User: The target is a DUF2007 domain-containing protein from Planococcaceae.

Target sequence: MLFSKHKCLIYTAFGNEKYYRVVNKLIEYGVSYETVSISRPSLNVNFARNNTTQYDIYVKEEDKHKAQQVIHV

Starting nanobody, numbered sequentially: QVQLVESGGGLVQPGGSLRLSCVASGFTFGDYLDNWFRQAPGKEREFVAGVFSKIDFTYYADSVKGRFTVSRDDAKNTVYLQMNSLKPEDTGVYYCKRADLTRQKALWGQGTQVTVSS

Here is the predicted structure of the unmutated complex.
């Protein structure tokens, strides 16, 4: 991870579309981020395949305000 | 040297179609998120459509869903935007943008003008 100690979670995206929209904004405005992703196959055979990835997006604490402004545009 | 070059813009009647091309050159192998944005005079640039290089994944702004299709031809290093059922509100300069997800940097093309008018 790029950030070891002073990071904050600024957004949790479920699925690729929301994730890519957010990181596109962060990249456009020069805000460095780290992503932790969790993806698991469904173990319940009665449901449709549910492999939606959860993306937790972190930024440095000093960038929190800028990141929050960028992603809500 | 890396660059993105858009083409295919022009004047078209309402209900018409255009296909935009974005040729990417000089890029190394990588995970790229390629997007189309547009900007009408006096308005902010808005997202139109995106495609990811590594998986078969596309996504669209609500205003263009069902009318526009984004695609890639990796052999030609080209991203396309097929625009059908065009409306006057689709008028603007269309930009190709490539985001390198590893380096967290993006490059913009110069834009191509699309005008939908009778």
């Amino acid at each position: 991870m790029l950030f070891s100690k002073h990071k904050c979670l600024i957004y949790t995206a479920f699925g690729n579309e929301k994730y890519y929209r957010v990181v596109n904004k962060l990249i456009e405005y020069g805000v460095s981020y780290e992503t932790v992703s969790i993806s698991r196959p469904s173990l319940n055979v009665n449901f449709a395949r549910n492999n939606t990835t959860q993306y937790d997006i972190y930024v440095k604490e000093e960038d929190k305000h800028k990141a929050q402004q960028v992603i809500h545009v | 040297q890396v660059q993105l070059v858009e083409s295919g813009g022009g004047l078209v009647q309402p209900g018409g179609s255009l296909r935009l091309s974005c040729v990417a050159s000089g890029f190394t192998f990588g995970d790229y998120l390629d997007n189309w944005f547009r900007q009408a005079p006096g308005k902010e640039r808005e997202f139109v459509a995106g495609v990811f290089s590594k998986i078969d994944f596309t996504y669209y702004a609500d205003s263009v869903k069902g009318r526009f299709t984004v695609s890639r031809d990796d052999a030609k290093n080209t991203v396309y935007l097929q625009m059908n059922s065009l409306k006057p509100e689709d008028t603007g300069v269309y930009y190709c943008k490539r985001a390198d997800l590893t380096r967290q940097k993006a490059l913009w093309g110069q834009g191509t003008q699309v005008t939908v008018s009778s």

Expert: All structures and changes in binding here are computed predictions, not measurements.

User: In the nanobody's CDR1, N35 hydrogen-bonds to the target's N24. What does N35Y do?

Expert: The mutant is a poorer predicted binder than its parent, the starting design. The tyrosine rests against N24 and hydrogen-bonds to the backbone of target Y20 instead. The binder's K97 picks up a bond to N24, but its F47 loses target R21. A small amide probably fits here better than a bulky ring.

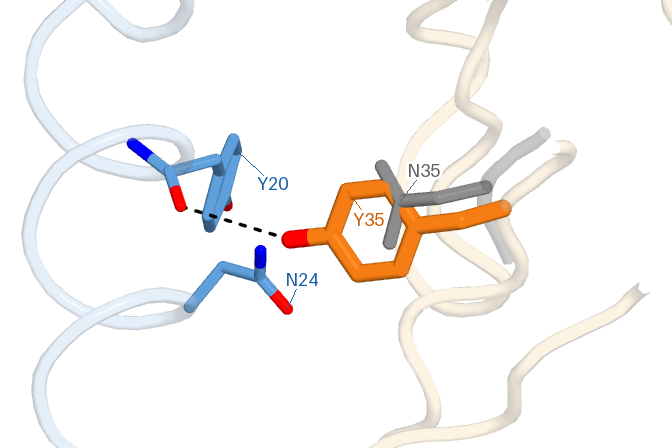
N35Y near target Y20 and N24, with the old side chain gray, the new one orange and target residues blue. Each close-up shows one of several predicted models, with close polar atoms joined by dashes; some don't hold up in repeat predictions, and the text doesn't count them.

User: A106 in CDR3 only grazes target I27. What about A106N?

Expert: It comes out ahead in the prediction and becomes the parent. The asparagine lies against I27 and hydrogen-bonds to its backbone. Binder K97 gains a bond to target N24 but gives up its salt bridge with E28, and binder F47 leaves target R21. The longer, polar side chain seems to engage a surface that alanine hardly reaches.

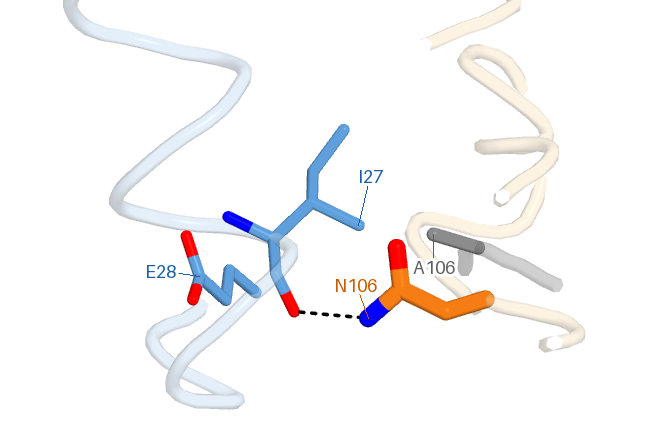
A106N with target I27 and E28.

User: Y59 in CDR2 sits against target E17, Y20 and R21 and hydrogen-bonds to N24. How does Y59F compare?

Expert: Predicted binding is about the same, so tyrosine stays. Phenylalanine keeps the packing without the hydrogen bond, while the binder's F47 and the backbone of its Y60 regain target R21. The hydroxyl appears dispensable.

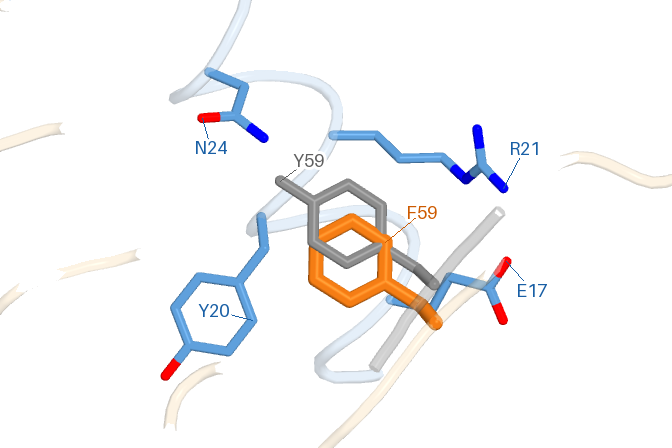
Y59F with target E17, Y20, R21 and N24.

User: F52, also in CDR2, leans on target Y20. What happens with F52L?

Expert: This is a better predicted binder, and it is carried forward. Leucine still touches Y20. Binder F47 and Y60 pick up target R21, while binder F57 leaves Y20 and Y59 loses its bond to N24. Removing a bulky ring may let the surrounding residues settle more comfortably.

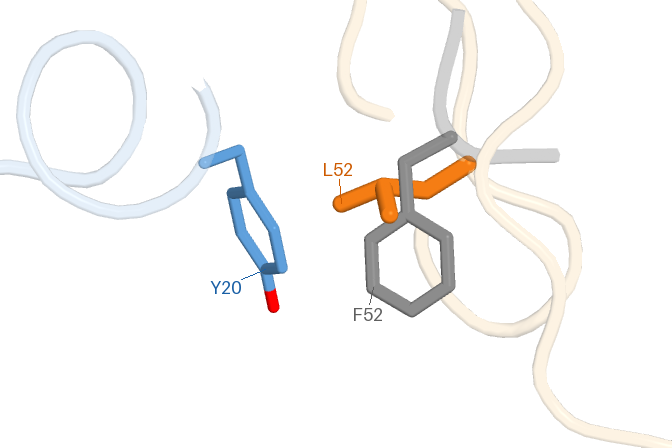
F52L beside target Y20.

User: Y59 now just packs against target E17, Y20 and R21. What does Y59L give?

Expert: The mutant comes out level in the prediction, and the parent is unchanged. Leucine covers E17 and Y20 but not R21. Binder F47 also loses R21, and F57 reaches Y20. A sizeable hydrophobic side chain apparently serves here even without a ring.

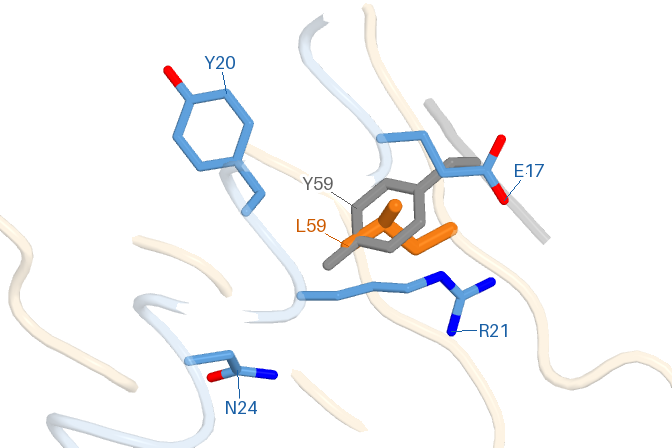
Y59L with target E17, Y20, R21 and N24.

User: And Y59N, against those same target residues?

Expert: It falls far behind in the prediction, with no reliable bound arrangement to inspect. Asparagine is close to leucine in shape but polar, which suggests that this patch needs hydrophobic cover.

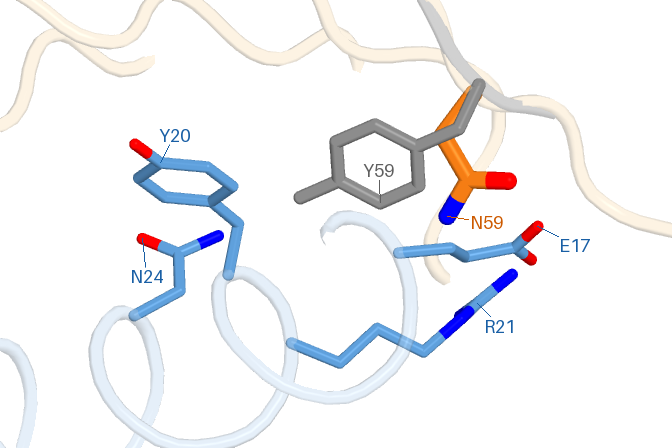
Y59N laid onto the parent's pose, with target E17, Y20, R21 and N24.

User: K97 in CDR3 hydrogen-bonds to target N24. How does K97D fare?

Expert: The result is a much poorer predicted binder, and its position on the target is uncertain. Aspartate lacks lysine's reach and hydrogen-bond donor, and it would put a negative charge near target E28. Any of these could contribute.

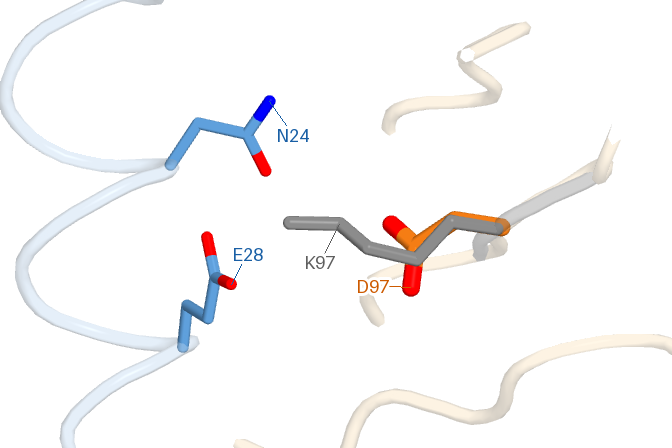
K97D placed on the parent's pose, with target N24 and E28.

User: L52 touches target Y20. What is the effect of L52A?

Expert: There is little change in the prediction, so leucine remains. Even alanine contacts Y20, and binder F57 now does too. The earlier gain at this position may owe more to removing phenylalanine than to adding leucine.

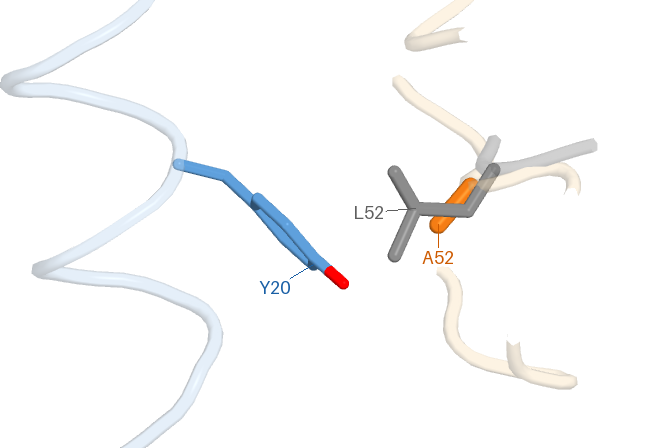
L52A beside target Y20.

User: Q104 in CDR3 lies against the target's Y33 and hydrogen-bonds to its backbone. What about Q104H?

Expert: Histidine puts the mutant behind in the prediction. It touches target I27, S32 and Y33 but makes no backbone bond. Binder K97 recovers its salt bridge with E28 and F57 reaches Y20, without making up the difference. Glutamine's flexible amide probably meets this loop's backbone more easily than a rigid ring does.

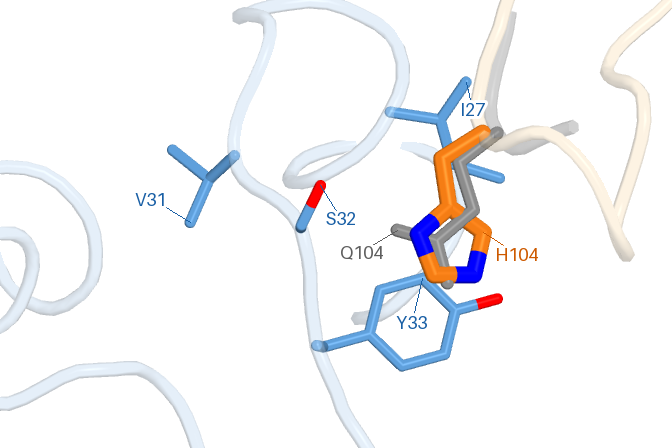
Q104H with target I27, V31, S32 and Y33.

User: What does Y59G do, where the tyrosine covers target E17, Y20 and R21?

Expert: It makes a far poorer predicted binder, for which no dependable complex emerges. Glycine offers no side chain to cover that patch and may also loosen the binder's backbone.

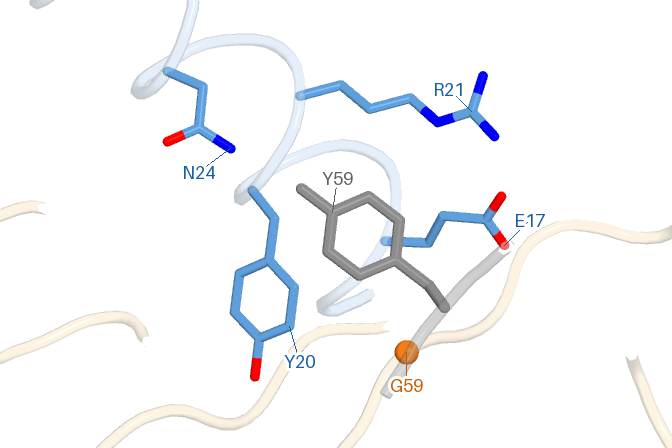
Y59G overlaid on the parent's pose, with target E17, Y20, R21 and N24.

User: How does L52D compare, with aspartate replacing the leucine against target Y20?

Expert: The two are about even in the prediction, and the parent is kept. Aspartate touches Y20 and hydrogen-bonds to it, and binder F57 reaches it too. However, binder L101 leaves Y20, and L33 and K97 lose target N24. The gains and losses may cancel, and position 52 evidently need not be hydrophobic.

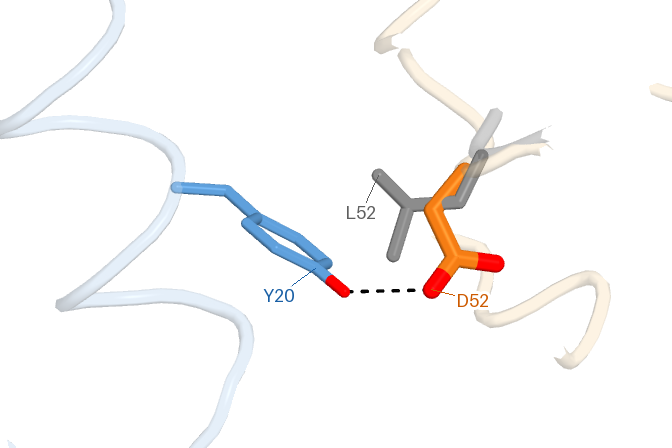
L52D beside target Y20.

User: What about Y59E, in place of the ring on target E17, Y20 and R21?

Expert: This mutant comes out far behind in the prediction. Glutamate packs against R21 and forms a salt bridge with it, but no longer touches E17 or Y20. Binder F47 and Y60 lose R21, and F57 loses N16. Meanwhile, binder I55 meets target N16 and Y20, and N106 bonds to the backbone of I27, a link missing from the current parent. The salt bridge seems a poor exchange for broad hydrophobic packing.

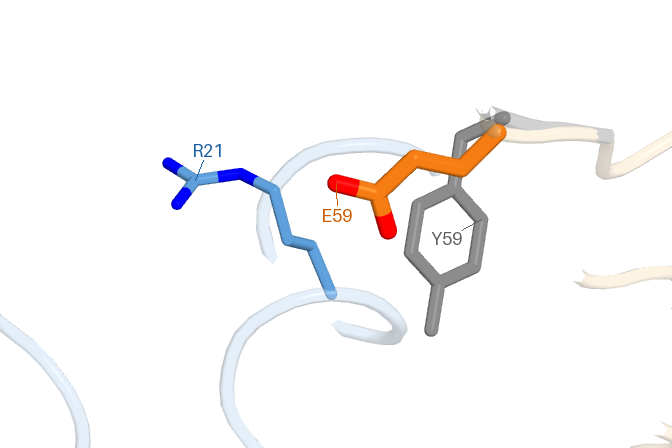
Y59E with target R21, the parent laid onto the mutant's pose.

User: The binder's L33, in CDR1, rests on target Y20 and N24. What happens with L33R?

Expert: Predicted binding is much poorer, and the mutant cannot be placed with confidence. A long, charged arginine is probably hard to accommodate where a compact leucine sits against the target's helix.

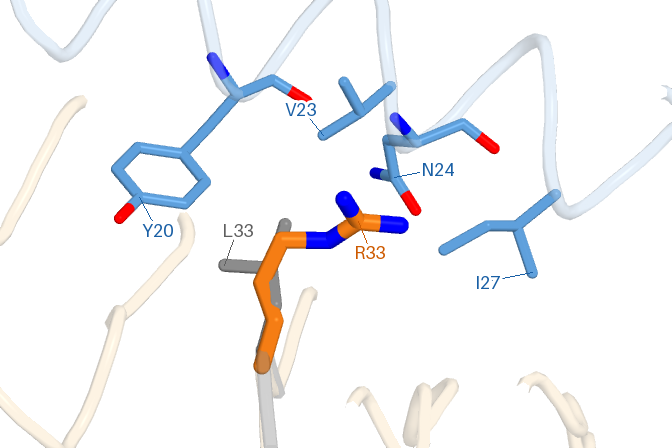
L33R laid onto the parent's pose, with target Y20, V23, N24 and I27.

User: A99 in CDR3 contacts target I27. What does A99V do?

Expert: Valine yields a better predicted binder, which becomes the parent. It keeps the I27 contact, and binder Q104 now touches I27 as well. Target E28 gains a salt bridge from binder K97 and a hydrogen bond from N106. The extra methyl groups likely fill space against the isoleucine and may help position the rest of CDR3.

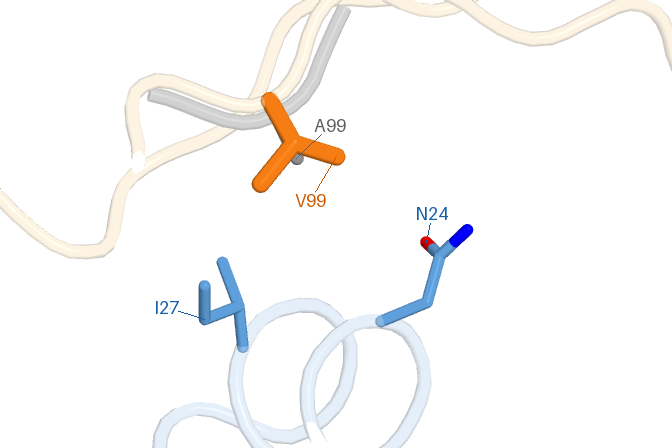
A99V with target N24 and I27.

User: K97 now has both a hydrogen bond to target N24 and a salt bridge with E28. How about K97F?

Expert: The prediction puts it far behind and gives no trustworthy binding geometry. Phenylalanine can make neither interaction. Taken with the aspartate result, this suggests that the site favors a long, positively charged hydrogen-bond donor.

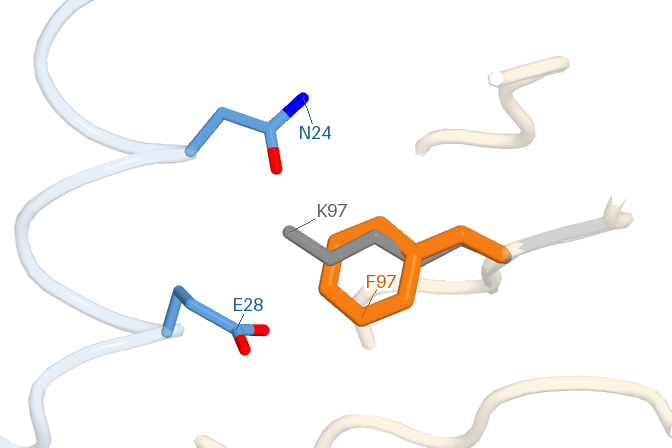
K97F placed on the parent's pose, with target N24 and E28.

User: L52 still sits against target Y20. What does the reversion L52F do in this parent?

Expert: It is a poorer predicted binder. Phenylalanine touches Y20, as does binder F57, but binder L101 loses Y20 and L33 loses target N24. Since leucine, alanine and aspartate perform alike, the ring's bulk is the likely problem.

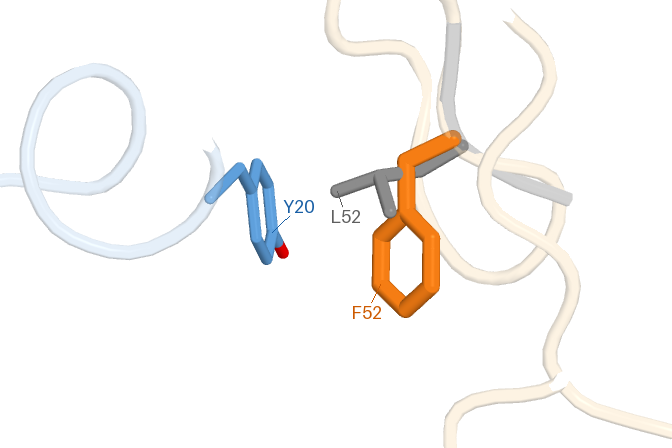
L52F beside target Y20.

User: Y59 still spans target E17, Y20 and R21. How does Y59E fare with V99 present?

Expert: Again it is a far poorer predicted binder. This time the glutamate sits near the like charge of E17, with no salt bridge to R21. Binder F57 gains Y20, but L33 and N35 lose target N24, and F47 loses R21. Repulsion may add to the cost, though the loss of hydrophobic packing is what both glutamate mutants share.

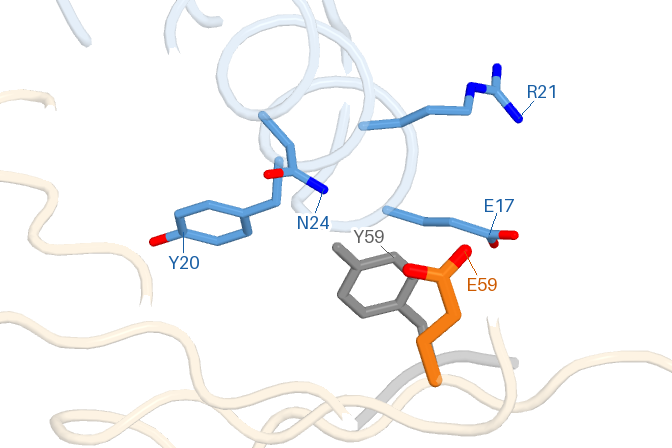
Y59E with target E17, Y20, R21 and N24.

User: F57 in CDR2 lies against target N16 and E17. What about F57L?

Expert: That substitution leaves the mutant far behind in the prediction. Leucine keeps N16 and trades E17 for Y20. Binder K65 forms a salt bridge with E17, while L33 loses target N24 and L101 loses Y20. The broad, flat ring may be needed to seat this end of the helix, although the contacts do not fully explain so large a drop.

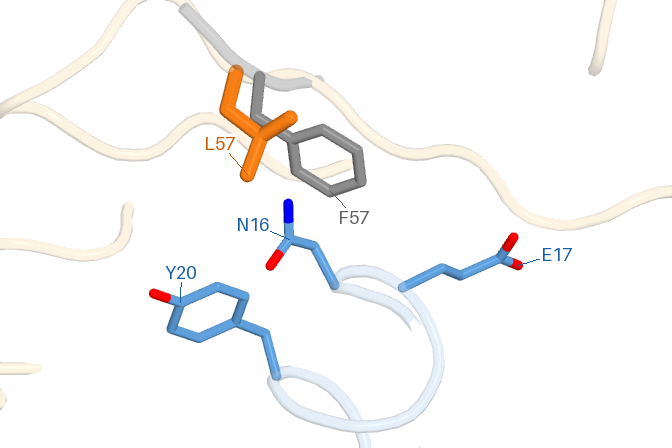
F57L with target N16, E17 and Y20.

User: And Y59V, at the position covering target E17, Y20 and R21?

Expert: It is a much poorer predicted binder than the parent. Valine reaches only E17. Binder F57 gains Y20, and N106 loses its bond to target E28. Given that leucine and phenylalanine are tolerated, this position appears to need length as well as hydrophobicity.

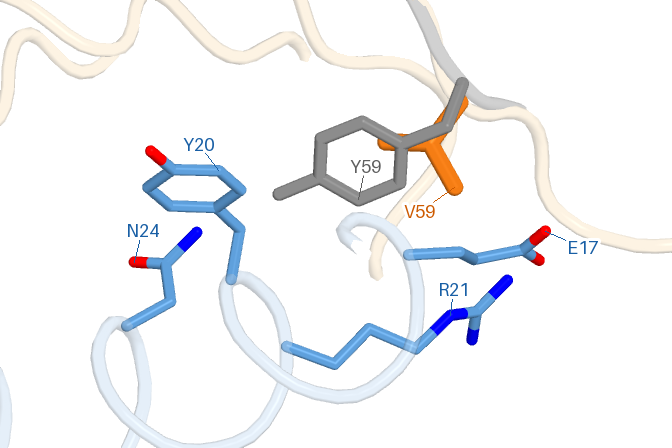
Y59V with target E17, Y20, R21 and N24.

User: Which design is best overall?

Expert: The one carrying A106N, F52L and A99V. It is a far better predicted binder than the starting nanobody, and its interface is modelled with confidence.

Final sequence: QVQLVESGGGLVQPGGSLRLSCVASGFTFGDYLDNWFRQAPGKEREFVAGVLSKIDFTYYADSVKGRFTVSRDDAKNTVYLQMNSLKPEDTGVYYCKRVDLTRQKNLWGQGTQVTVSS

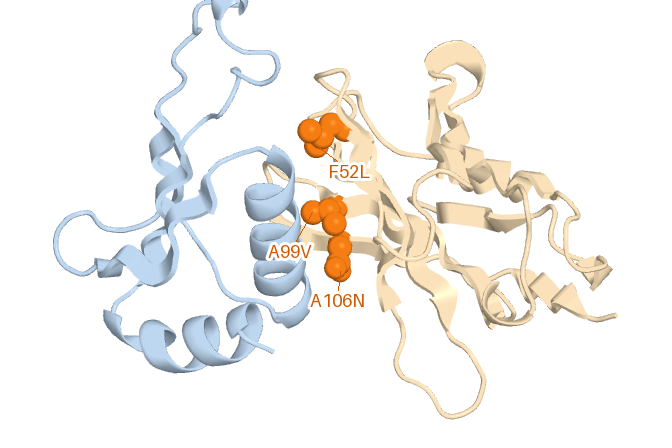
The final complex, with the target pale blue, the binder pale orange and the side chains that differ from the start as orange spheres.

User: What does this target want from a binder?

Expert: The predictions favor hydrophobic cover over the target's helix from N16 to R21, and polar partners for N24 and E28.

On the hydrophobic side, they favor phenylalanine over leucine at binder position 57, and tyrosine, phenylalanine or leucine at 59. Against target Y20, they prefer leucine to arginine at 33, and accept leucine, alanine or aspartate at 52. Binder L101 also touches Y20, and framework F47 and Y60 meet R21, though these positions are untested.

On the polar side, they favor the binder's N35 for target N24, and K97 for both N24 and E28. Around target I27, binder V99 supplies close packing, while N106 packs and hydrogen-bonds to E28, which the untested W108 also engages. Binder Q104 ties in the backbone of target Y33.

The largest predicted losses come from short, polar or acidic residues at 59, aspartate or phenylalanine at 97, arginine at 33 and leucine at 57. The predictions also disfavor the rings tried at 35, 52 and 104, and suggest that a new salt bridge does not make up for lost packing.